The target is a PadR-like family transcriptional regulator protein from Natrinema.

Target sequence: MTAPDDRSAASWVDLSAFQRDCLEVVARRERDDDPCDERGILRAFERSPRSVTRARLDPTLHVLVDHGLLEKRRLEALRYEYPLTDDGRALLSRRVDRLADACGLELPASGTTDDAPAARDREGERERT

Starting minibinder: SLYKSLSEEEQIELVELFEKIFDEMNKIMNIAIQYLDDDDPVLQELERILNEFYDVKDRIFEA

Predicted structure:
């Protein structure tokens, strides 16, 4: 664990609504093993009520890369993909945990690398219905 | 496409020029987005113009 003043990851509250939407889209595409290139991200937004164009998406992806939440990976000349970084995944995971806590929901704890006892600090019982 | 008709050196130069332009365009858009509402006519016009530029770039590089 790095010191608290490591600013490689932005706080959730510092992100715009569209920046947050982009992170969610990228996370969903990674989950589904779909490419996280600009065209794929744009296509994901075409199915939502939000109209998104390259002129809005590219600057937003640039900021998310600058925040260390996405990586910019070259596929070929002038074509890139934007996978989540470890910091980006951690940011999303923390937000999910906070929302679940606020709503009184219990989430499955993944204890494979976290050594589960620390996950119990939130005190959610997975047996709740 | 125009790109395919260029020498290798010219192809490299053109890619670098577009990379620089897109970097600067992104900076302009991020400033505008910070201060203008999504429906502000200036931001909408910027977005329209830049989207047309992306379309032209695609035609320049099209196989």
């Amino acid at each position: 664990m790095t010191a608290p003043d490591d600013r490689s990851a932005a706080s959730w509250v510092d992100l715009s609504a569209f920046q947050r939407d982009c992170l969610e889209v990228v996370a969903r595409r990674e989950r589904d093993d779909d490419p996280c290139d600009e065209r794929g991200i744009l296509r994901a937004f075409e199915r939502s009520p939000r109209s998104v164009t390259r002129a809005r998406l590219d600057p937003t992806l640039h900021v998310l890369v600058d925040h260390g939440l996405l990586e910019k990976r070259r596929l070929e000349a002038l074509r890139y993909e934007y996978p989540l970084t470890d910091d980006g995944r951690a940011l999303l995971s923390r937000r999910v945990d906070r929302l679940a806590d606020a709503c009184g929901l219990e989430l499955p704890a993944s204890g494979t690398t976290d050594d589960a006892p620390a996950a119990r600090d939130r005190e959610g019982e997975r047996e709740r219905t | 496409s125009l790109y395919k008709s260029l020498s290798e050196e010219e192809q490299i130069e053109l890619v670098e020029l577009f990379e620089k332009i897109f970097d600067e365009m992104n900076k302009i858009m991020n400033i505008a987005i910070q201060y203008l509402d999504d429906d502000d006519p200036v931001l909408q016009e910027l977005e329209r113009i830049l989207n047309e530029f992306y379309d032209v770039k695609d035609r320049i590089f099209e196989a």

Every structure here was predicted, and every outcome was judged from the computed interface rather than measured.

## Step 1: Asp55 and Asp58

We began in the binder's second helix, changing Asp55 to Glu and Asp58 to Tyr. Both aspartates formed salt bridges with the target's Arg54. The pair was expected to hurt binding, so the start remained the working design. Neither replacement held a steady contact. Glutamate kept the charge, but its extra length may have misplaced it, and tyrosine had no charge to offer.

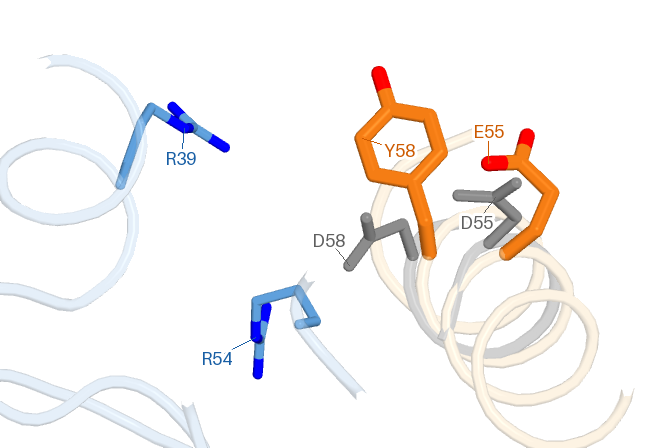
The binder's Asp55 to Glu and Asp58 to Tyr near target Arg39 and Arg54, with old side chains gray, new ones orange and target residues blue. In every panel, a dashed line is a polar contact in that particular model; only those that persist from model to model count as bonds in the text.

## Step 2: Phe22 and Ile33

In the first helix, we changed Phe22 to Pro and Ile33 to Pro. Phe22 had grazed the target's Leu78, and Ile33 its Arg56 and Pro59. These mutations were expected to hurt badly and were dropped. Neither proline engaged the target, and the binder's Asp38 lost its salt bridge to target Arg56. Proline cannot donate a backbone hydrogen bond, so the helix probably suffered.

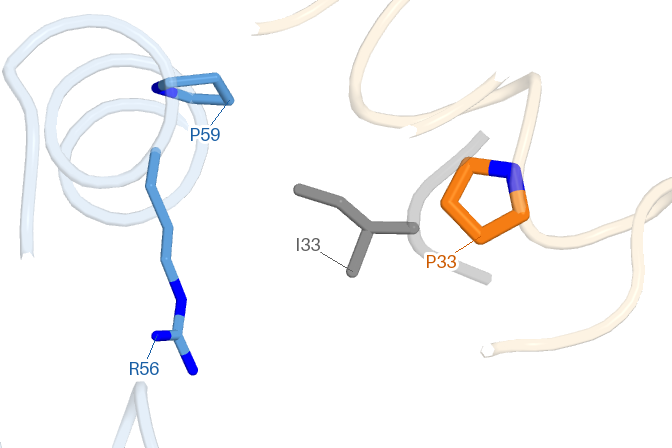
Ile33 to Pro, with target Arg56 and Pro59.

## Step 3: Phe18 and Asp55

Next came Phe18 to Asp, in the first helix, and Asp55 to Gln. The phenylalanine rested against the target's Leu78, while the aspartate paired with its Arg54. The combination was expected to hurt considerably, and we discarded it. Asp18 still met the leucine, but Gln55 had no lasting contact. Putting a charge against a greasy side chain and removing a salt bridge could both have contributed.

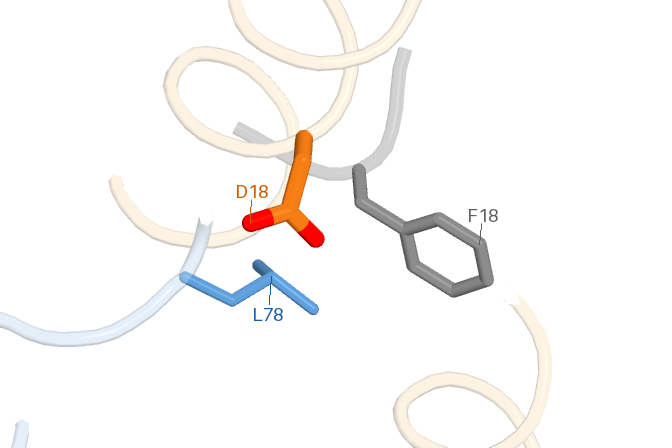
Phe18 to Asp, with target Leu78.

## Step 4: Asn30 and Glu47

This step took one residue from each helix: Asn30 to Glu and Glu47 to Val. Asn30 hydrogen-bonded to the backbone of target Pro59; Glu47 hydrogen-bonded to target Thr53 and lay against Ala55 and Arg56. Expected to hurt severely, the pair was set aside. Glu30 touched target Val63 instead, and Val47 kept only the packing. Neither new side chain could replace the old hydrogen bond, which may explain the loss.

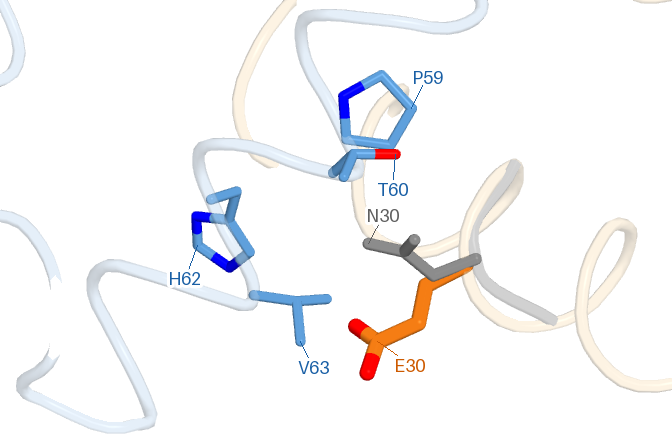
Asn30 to Glu, with target Pro59, Thr60, His62 and Val63.

## Step 5: Met29 and Asn51

We then tried Met29 to Ile and Asn51 to Phe. Met29, in the first helix, leaned on target Pro59. Asn51, in the second, hydrogen-bonded to target Thr53 and the backbone of Arg54 and Ala55. The mutations were expected to hurt greatly and were not kept. The complex could not be modelled reliably, leaving no contacts to interpret. A phenyl ring cannot make those hydrogen bonds, though the isoleucine may also have mattered.

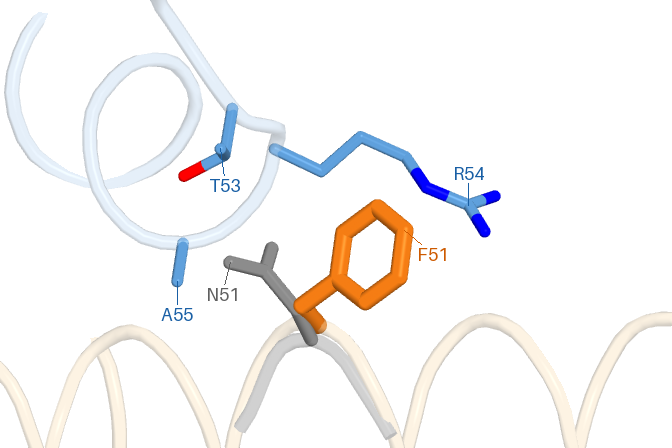
Asn51 to Phe, laid onto the earlier design's pose, with target Thr53, Arg54 and Ala55.

## Step 6: Leu50 and Ile60

Within the second helix, we changed Leu50 to Phe and Ile60 to Val. Leu50 only brushed the target's Ala55, and Ile60 had no regular contact. This pair was expected to help, and the variant became the working design. Phe50 still just grazed the alanine, and Val60 stayed out of the interface, so the contacts did not explain the gain.

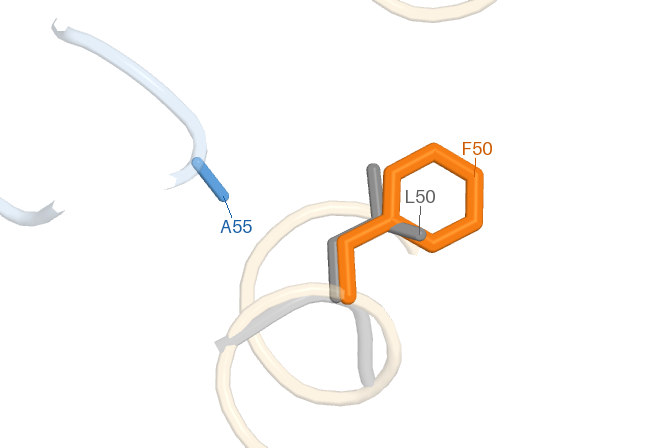
Leu50 to Phe, with target Ala55.

## Step 7: Asn26 and Asn51

Here the mutations were Asn26 to His and Asn51 to Arg. From the first helix, Asn26 lay against target Asp58 and Pro59, while Asn51 hydrogen-bonded to target Thr53 and the Ala55 backbone. Together they were expected to hurt a great deal, and we left them behind. His26 kept both neighbors, but Arg51 merely rested on the threonine. A long, positive side chain probably fitted poorly where a short amide had bonded, close to the target's own arginines.

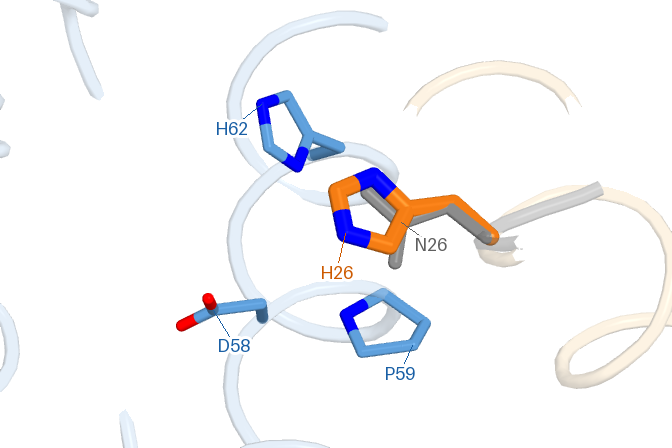
Asn26 to His, with target Asp58, Pro59 and His62.

## Step 8: Ile21 and Glu62

We changed Ile21 to Val in the first helix and Glu62 to Tyr at the end of the second. Neither original residue touched the target consistently. The mutations were expected to help, and both joined the working design.

Val21 made no steady contact, but Tyr62 settled against target Glu76 and Arg79 and hydrogen-bonded to the Ala77 backbone. The binder's Tyr3 also reached target Ala77, and its Phe50 reached target Arg54, although Glu47 lost its hydrogen bond to target Thr53. The tyrosine's broad ring and hydrogen bonding plausibly extended the interface, but it was never tested without the valine.

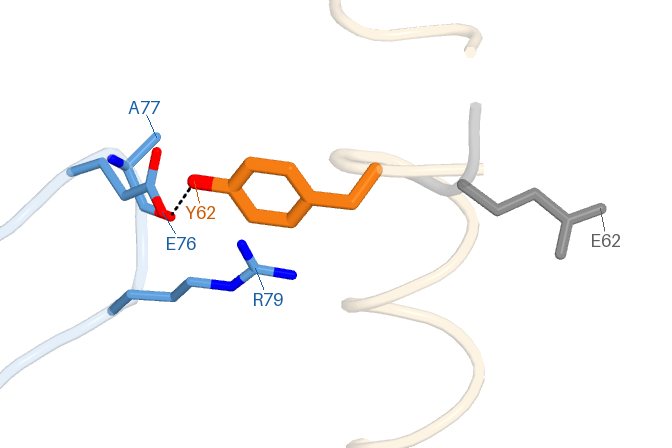
Glu62 to Tyr, with target Glu76, Ala77 and Arg79.

## Step 9: Phe50 and Lys57

Two second-helix mutations followed, Phe50 to Gln and Lys57 to Gln. By now Phe50 covered the target's Arg54, Ala55 and Asp58, and Lys57 lay along its Leu78. We dropped this variant, as it was expected to hurt substantially. Gln57 still met the leucine, but Gln50 reached only the alanine. A slim polar side chain was probably a poor substitute for the flat ring.

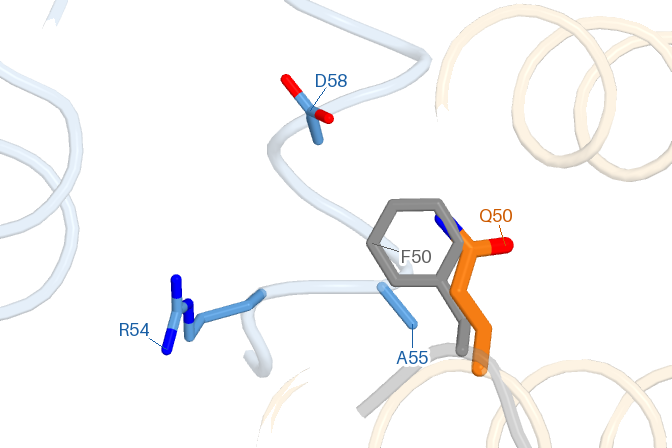
Phe50 to Gln, with target Arg54, Ala55 and Asp58.

## Step 10: Tyr54 and Lys57

In the same helix, we made Tyr54 to Phe and Lys57 to Phe. The tyrosine hydrogen-bonded to target Glu38 and pressed against both it and Arg54; the lysine touched target Leu78. The pair was expected to hurt heavily and was not carried forward. Phe54 lost the glutamate altogether, lying on target Arg54 and Ala55, while Phe57 stayed on the leucine. Losing reach toward that glutamate may have mattered, as may the added bulk at 57.

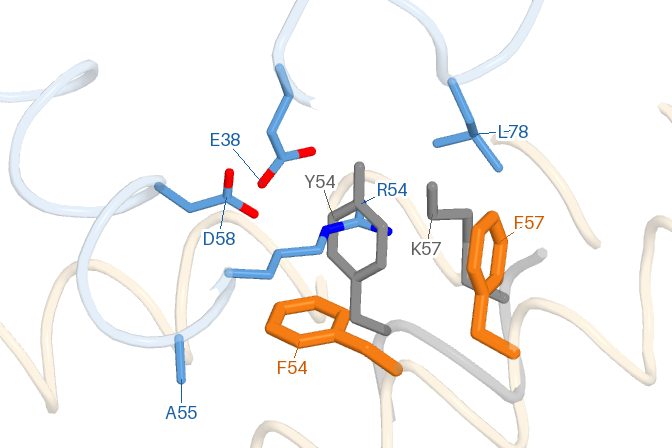
Tyr54 to Phe and Lys57 to Phe, with target Glu38, Arg54, Ala55, Asp58 and Leu78.

## Step 11: Leu43 and Tyr54

Our next mutations were Leu43 to Phe and Tyr54 to Trp, both in the second helix. Leu43 skimmed target Arg56, and Tyr54 engaged target Glu38 and Arg54. They were expected to make little difference, so the working design stood. Phe43 remained peripheral, and the binder's Glu47 lost a salt bridge to target Arg56. Trp54 made no hydrogen bond but spanned target Glu38, Arg54 and Asp58, suggesting that wider packing could stand in for it.

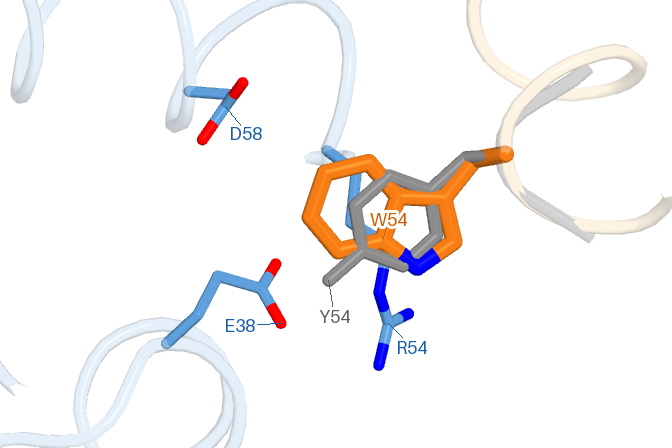
Tyr54 to Trp, with target Glu38, Arg54 and Asp58.

## Step 12: Glu19 and Phe50

We changed Glu19 to Tyr and Phe50 to Ile. Glu19, in the first helix, made a salt bridge with target Arg74 and a hydrogen bond with Tyr80. Phe50 covered target Arg54, Ala55 and Asp58. The result was expected to hurt markedly and was discarded. Tyr19 hydrogen-bonded to target Arg74 and the Leu78 backbone, but Ile50 touched only the alanine. Those new bonds apparently could not offset a lost charge pair and reduced packing.

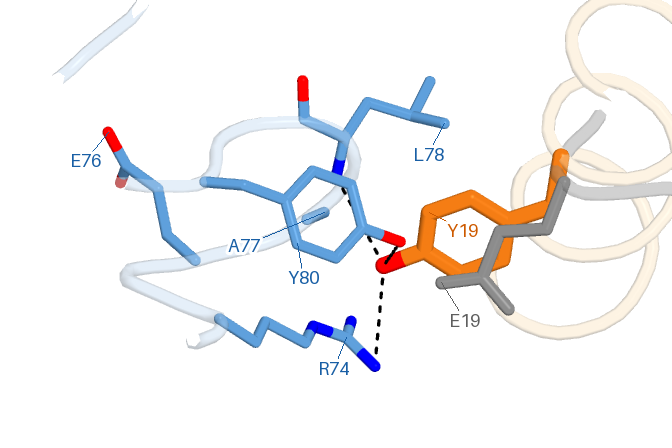
Glu19 to Tyr, with target Arg74, Glu76, Ala77, Leu78 and Tyr80.

## Step 13: Phe18 and Leu43

This step combined Phe18 to Leu with Leu43 to Tyr. Phe18 sat against target Leu78, and Leu43 barely reached target Arg56. Binding was expected to be badly hurt, so neither mutation stayed. Both replacements kept those contacts, but elsewhere the binder's Glu47 lost its salt bridge to target Arg56, and Tyr54 its hydrogen bond to target Glu38. The helices may have shifted, though the contacts did not say which mutation was responsible.

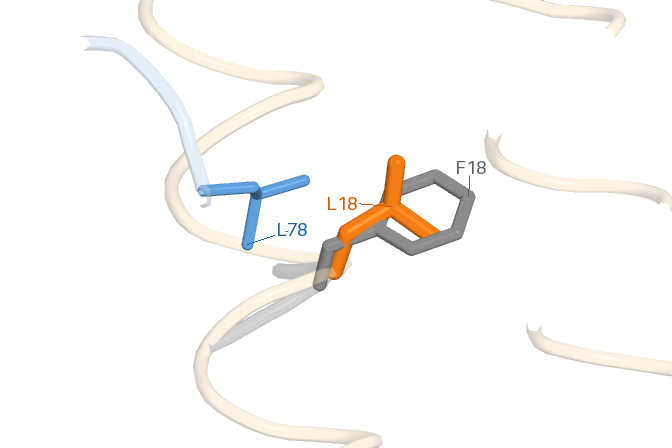
Phe18 to Leu, with target Leu78.

## Step 14: Glu19 and Phe50

Glu19 to Tyr returned, this time with Phe50 to Trp. The glutamate had bonded to target Arg74 and Tyr80, and the phenylalanine had covered target Arg54, Ala55 and Asp58. This version was also expected to hurt sharply, and we passed over it. Trp50 kept those partners, while Tyr19 met target Leu78 and Tyr80 but not Arg74. The missing salt bridge was a likely cost, though the larger ring may have disturbed the neighboring Asn51 and Tyr54, which both lost hydrogen bonds.

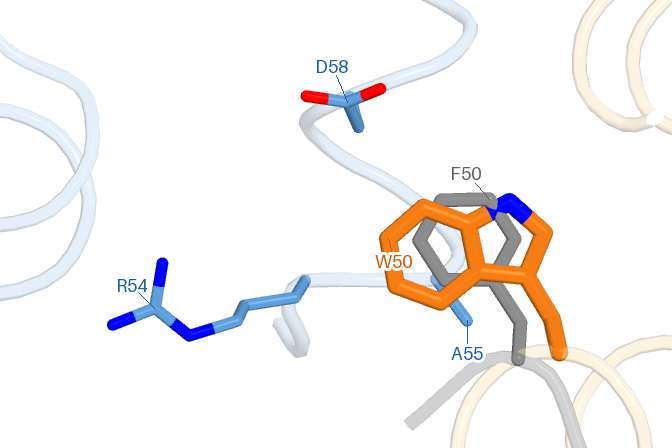
Phe50 to Trp, with target Arg54, Ala55 and Asp58.

## Step 15: Phe18 and Glu47

We tried Phe18 to Val with Glu47 to Gln. Phe18 rested on target Leu78, and Glu47 touched target Ala55 and formed a salt bridge with Arg56. The two were expected to hurt and were left out. Val18 still reached the leucine and Gln47 the alanine, but the salt bridge was gone. Either the neutral amide or the smaller hydrophobic side chain could have been at fault.

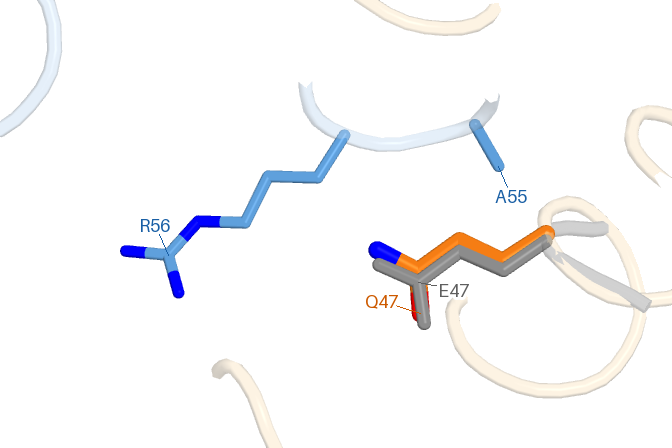
Glu47 to Gln, with target Ala55 and Arg56.

## Step 16: Leu43 and Asn51

Along the second helix, we changed Leu43 to His and Asn51 to Met. Leu43 grazed target Arg56, while Asn51 hydrogen-bonded to target Thr53 and the Ala55 backbone. Expected to hurt severely, this pair went no further. His43 stayed marginal. Met51 lay across target Thr53, Arg54 and Ala55 without hydrogen bonds, and the binder's Phe50 lost its packing. As with phenylalanine and arginine, a larger residue seemed unable to do the asparagine's job.

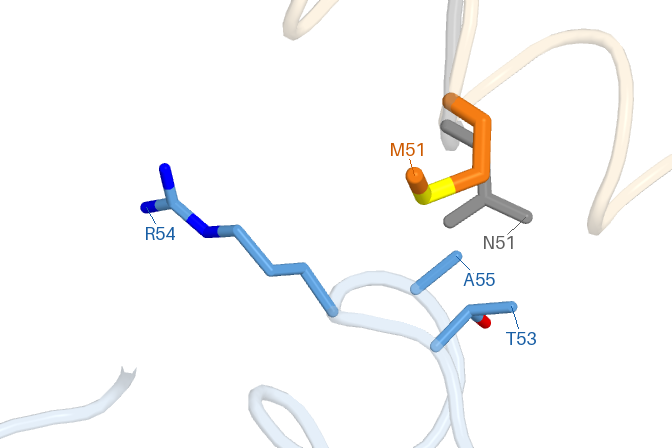
Asn51 to Met, with target Thr53, Arg54 and Ala55.

## Step 17: Asn26 and Tyr35

In the first helix, we made Asn26 to Thr and Tyr35 to Phe. Asn26 touched the target's Asp58, Pro59 and His62, whereas Tyr35 had no steady partner. The mutations were expected to hurt, and the working design was retained. Thr26 no longer reached the aspartate, Phe35 stayed clear of the target, and Phe50 lost contact with target Arg54 and Ala55. The shorter, branched threonine may have loosened the central fit.

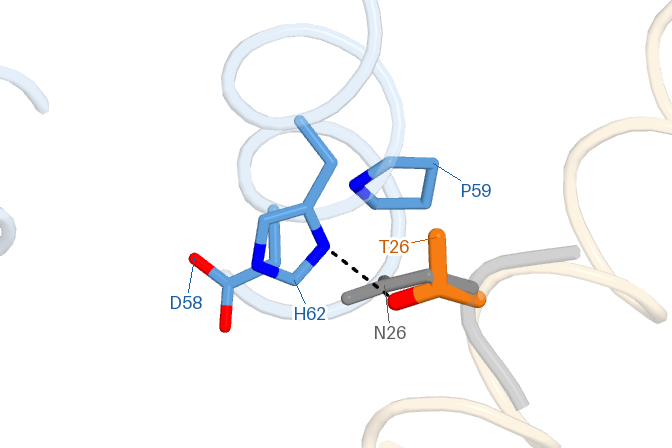
Asn26 to Thr, with target Asp58, Pro59 and His62.

## Step 18: Asp38 and Tyr54

We changed Asp38 to Gln, in the loop between the helices, and Tyr54 to Asp. The binder's Asp38 paired with target Arg56, and its Tyr54 engaged target Glu38 and Arg54. This combination was expected to hurt and was not adopted. Gln38 made no lasting contact, while Asp54 formed a salt bridge with target Arg54. That bridge probably could not repay the loss of both the loop's bridge and the aromatic ring.

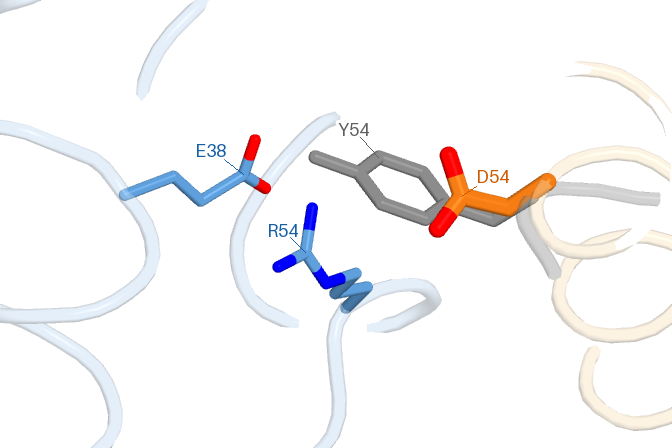
Tyr54 to Asp, with target Glu38 and Arg54.

## Step 19: Glu19 and Phe50

Here we paired Glu19 to Leu with Phe50 to Glu. Glu19 had bonded to target Arg74 and Tyr80, and Phe50 had lain over target Arg54, Ala55 and Asp58. The pair was expected to hurt greatly, and we discarded it. No trustworthy binding arrangement emerged. Plausibly, leucine left the target's Arg74 without a partner, while glutamate brought a like charge near its Asp58.

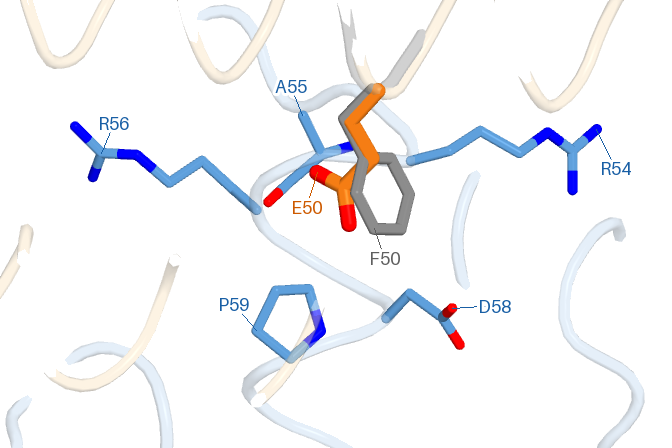
Phe50 to Glu, laid onto the earlier design's pose, with target Arg54, Ala55, Arg56, Asp58 and Pro59.

## What the predictions favored

The best design came from step 8 and carried Ile21 to Val, Leu50 to Phe, Ile60 to Val and Glu62 to Tyr. Its interface was confidently modelled, and it was expected to bind better than the start.

Final minibinder: SLYKSLSEEEQIELVELFEKVFDEMNKIMNIAIQYLDDDDPVLQELERIFNEFYDVKDRVFYA

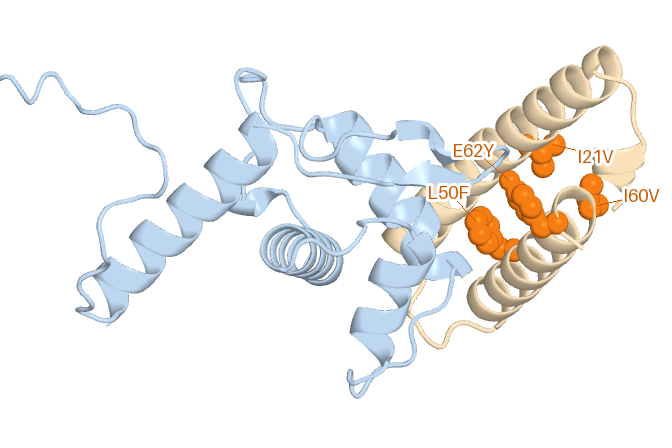
The final complex, with the target pale blue, the binder pale orange and the side chains that differ from the start as orange spheres.

Because mutations came in pairs, the lessons for single positions remained inferences. Around the target's Thr53 to Pro59, the predictions favored phenylalanine at binder position 50, a large aromatic at 54 (tyrosine, or possibly tryptophan), and asparagines at 26, 30 and 51, the last two hydrogen-bonding to the target's backbone. Around its Glu76 to Arg79, they favored phenylalanine at binder position 18 and tyrosine at 62. They also favored acids facing the target's arginines: Glu19 for Arg74, Asp38 and Glu47 for Arg56, and, at least in the starting design, Asp55 and Asp58 for Arg54.

The changes to avoid, by these predictions, were prolines within a helix, bulky replacements for the binder's Asn51, smaller or polar residues in place of Phe18 and Phe50, and removal of the acids that paired with the target's arginines.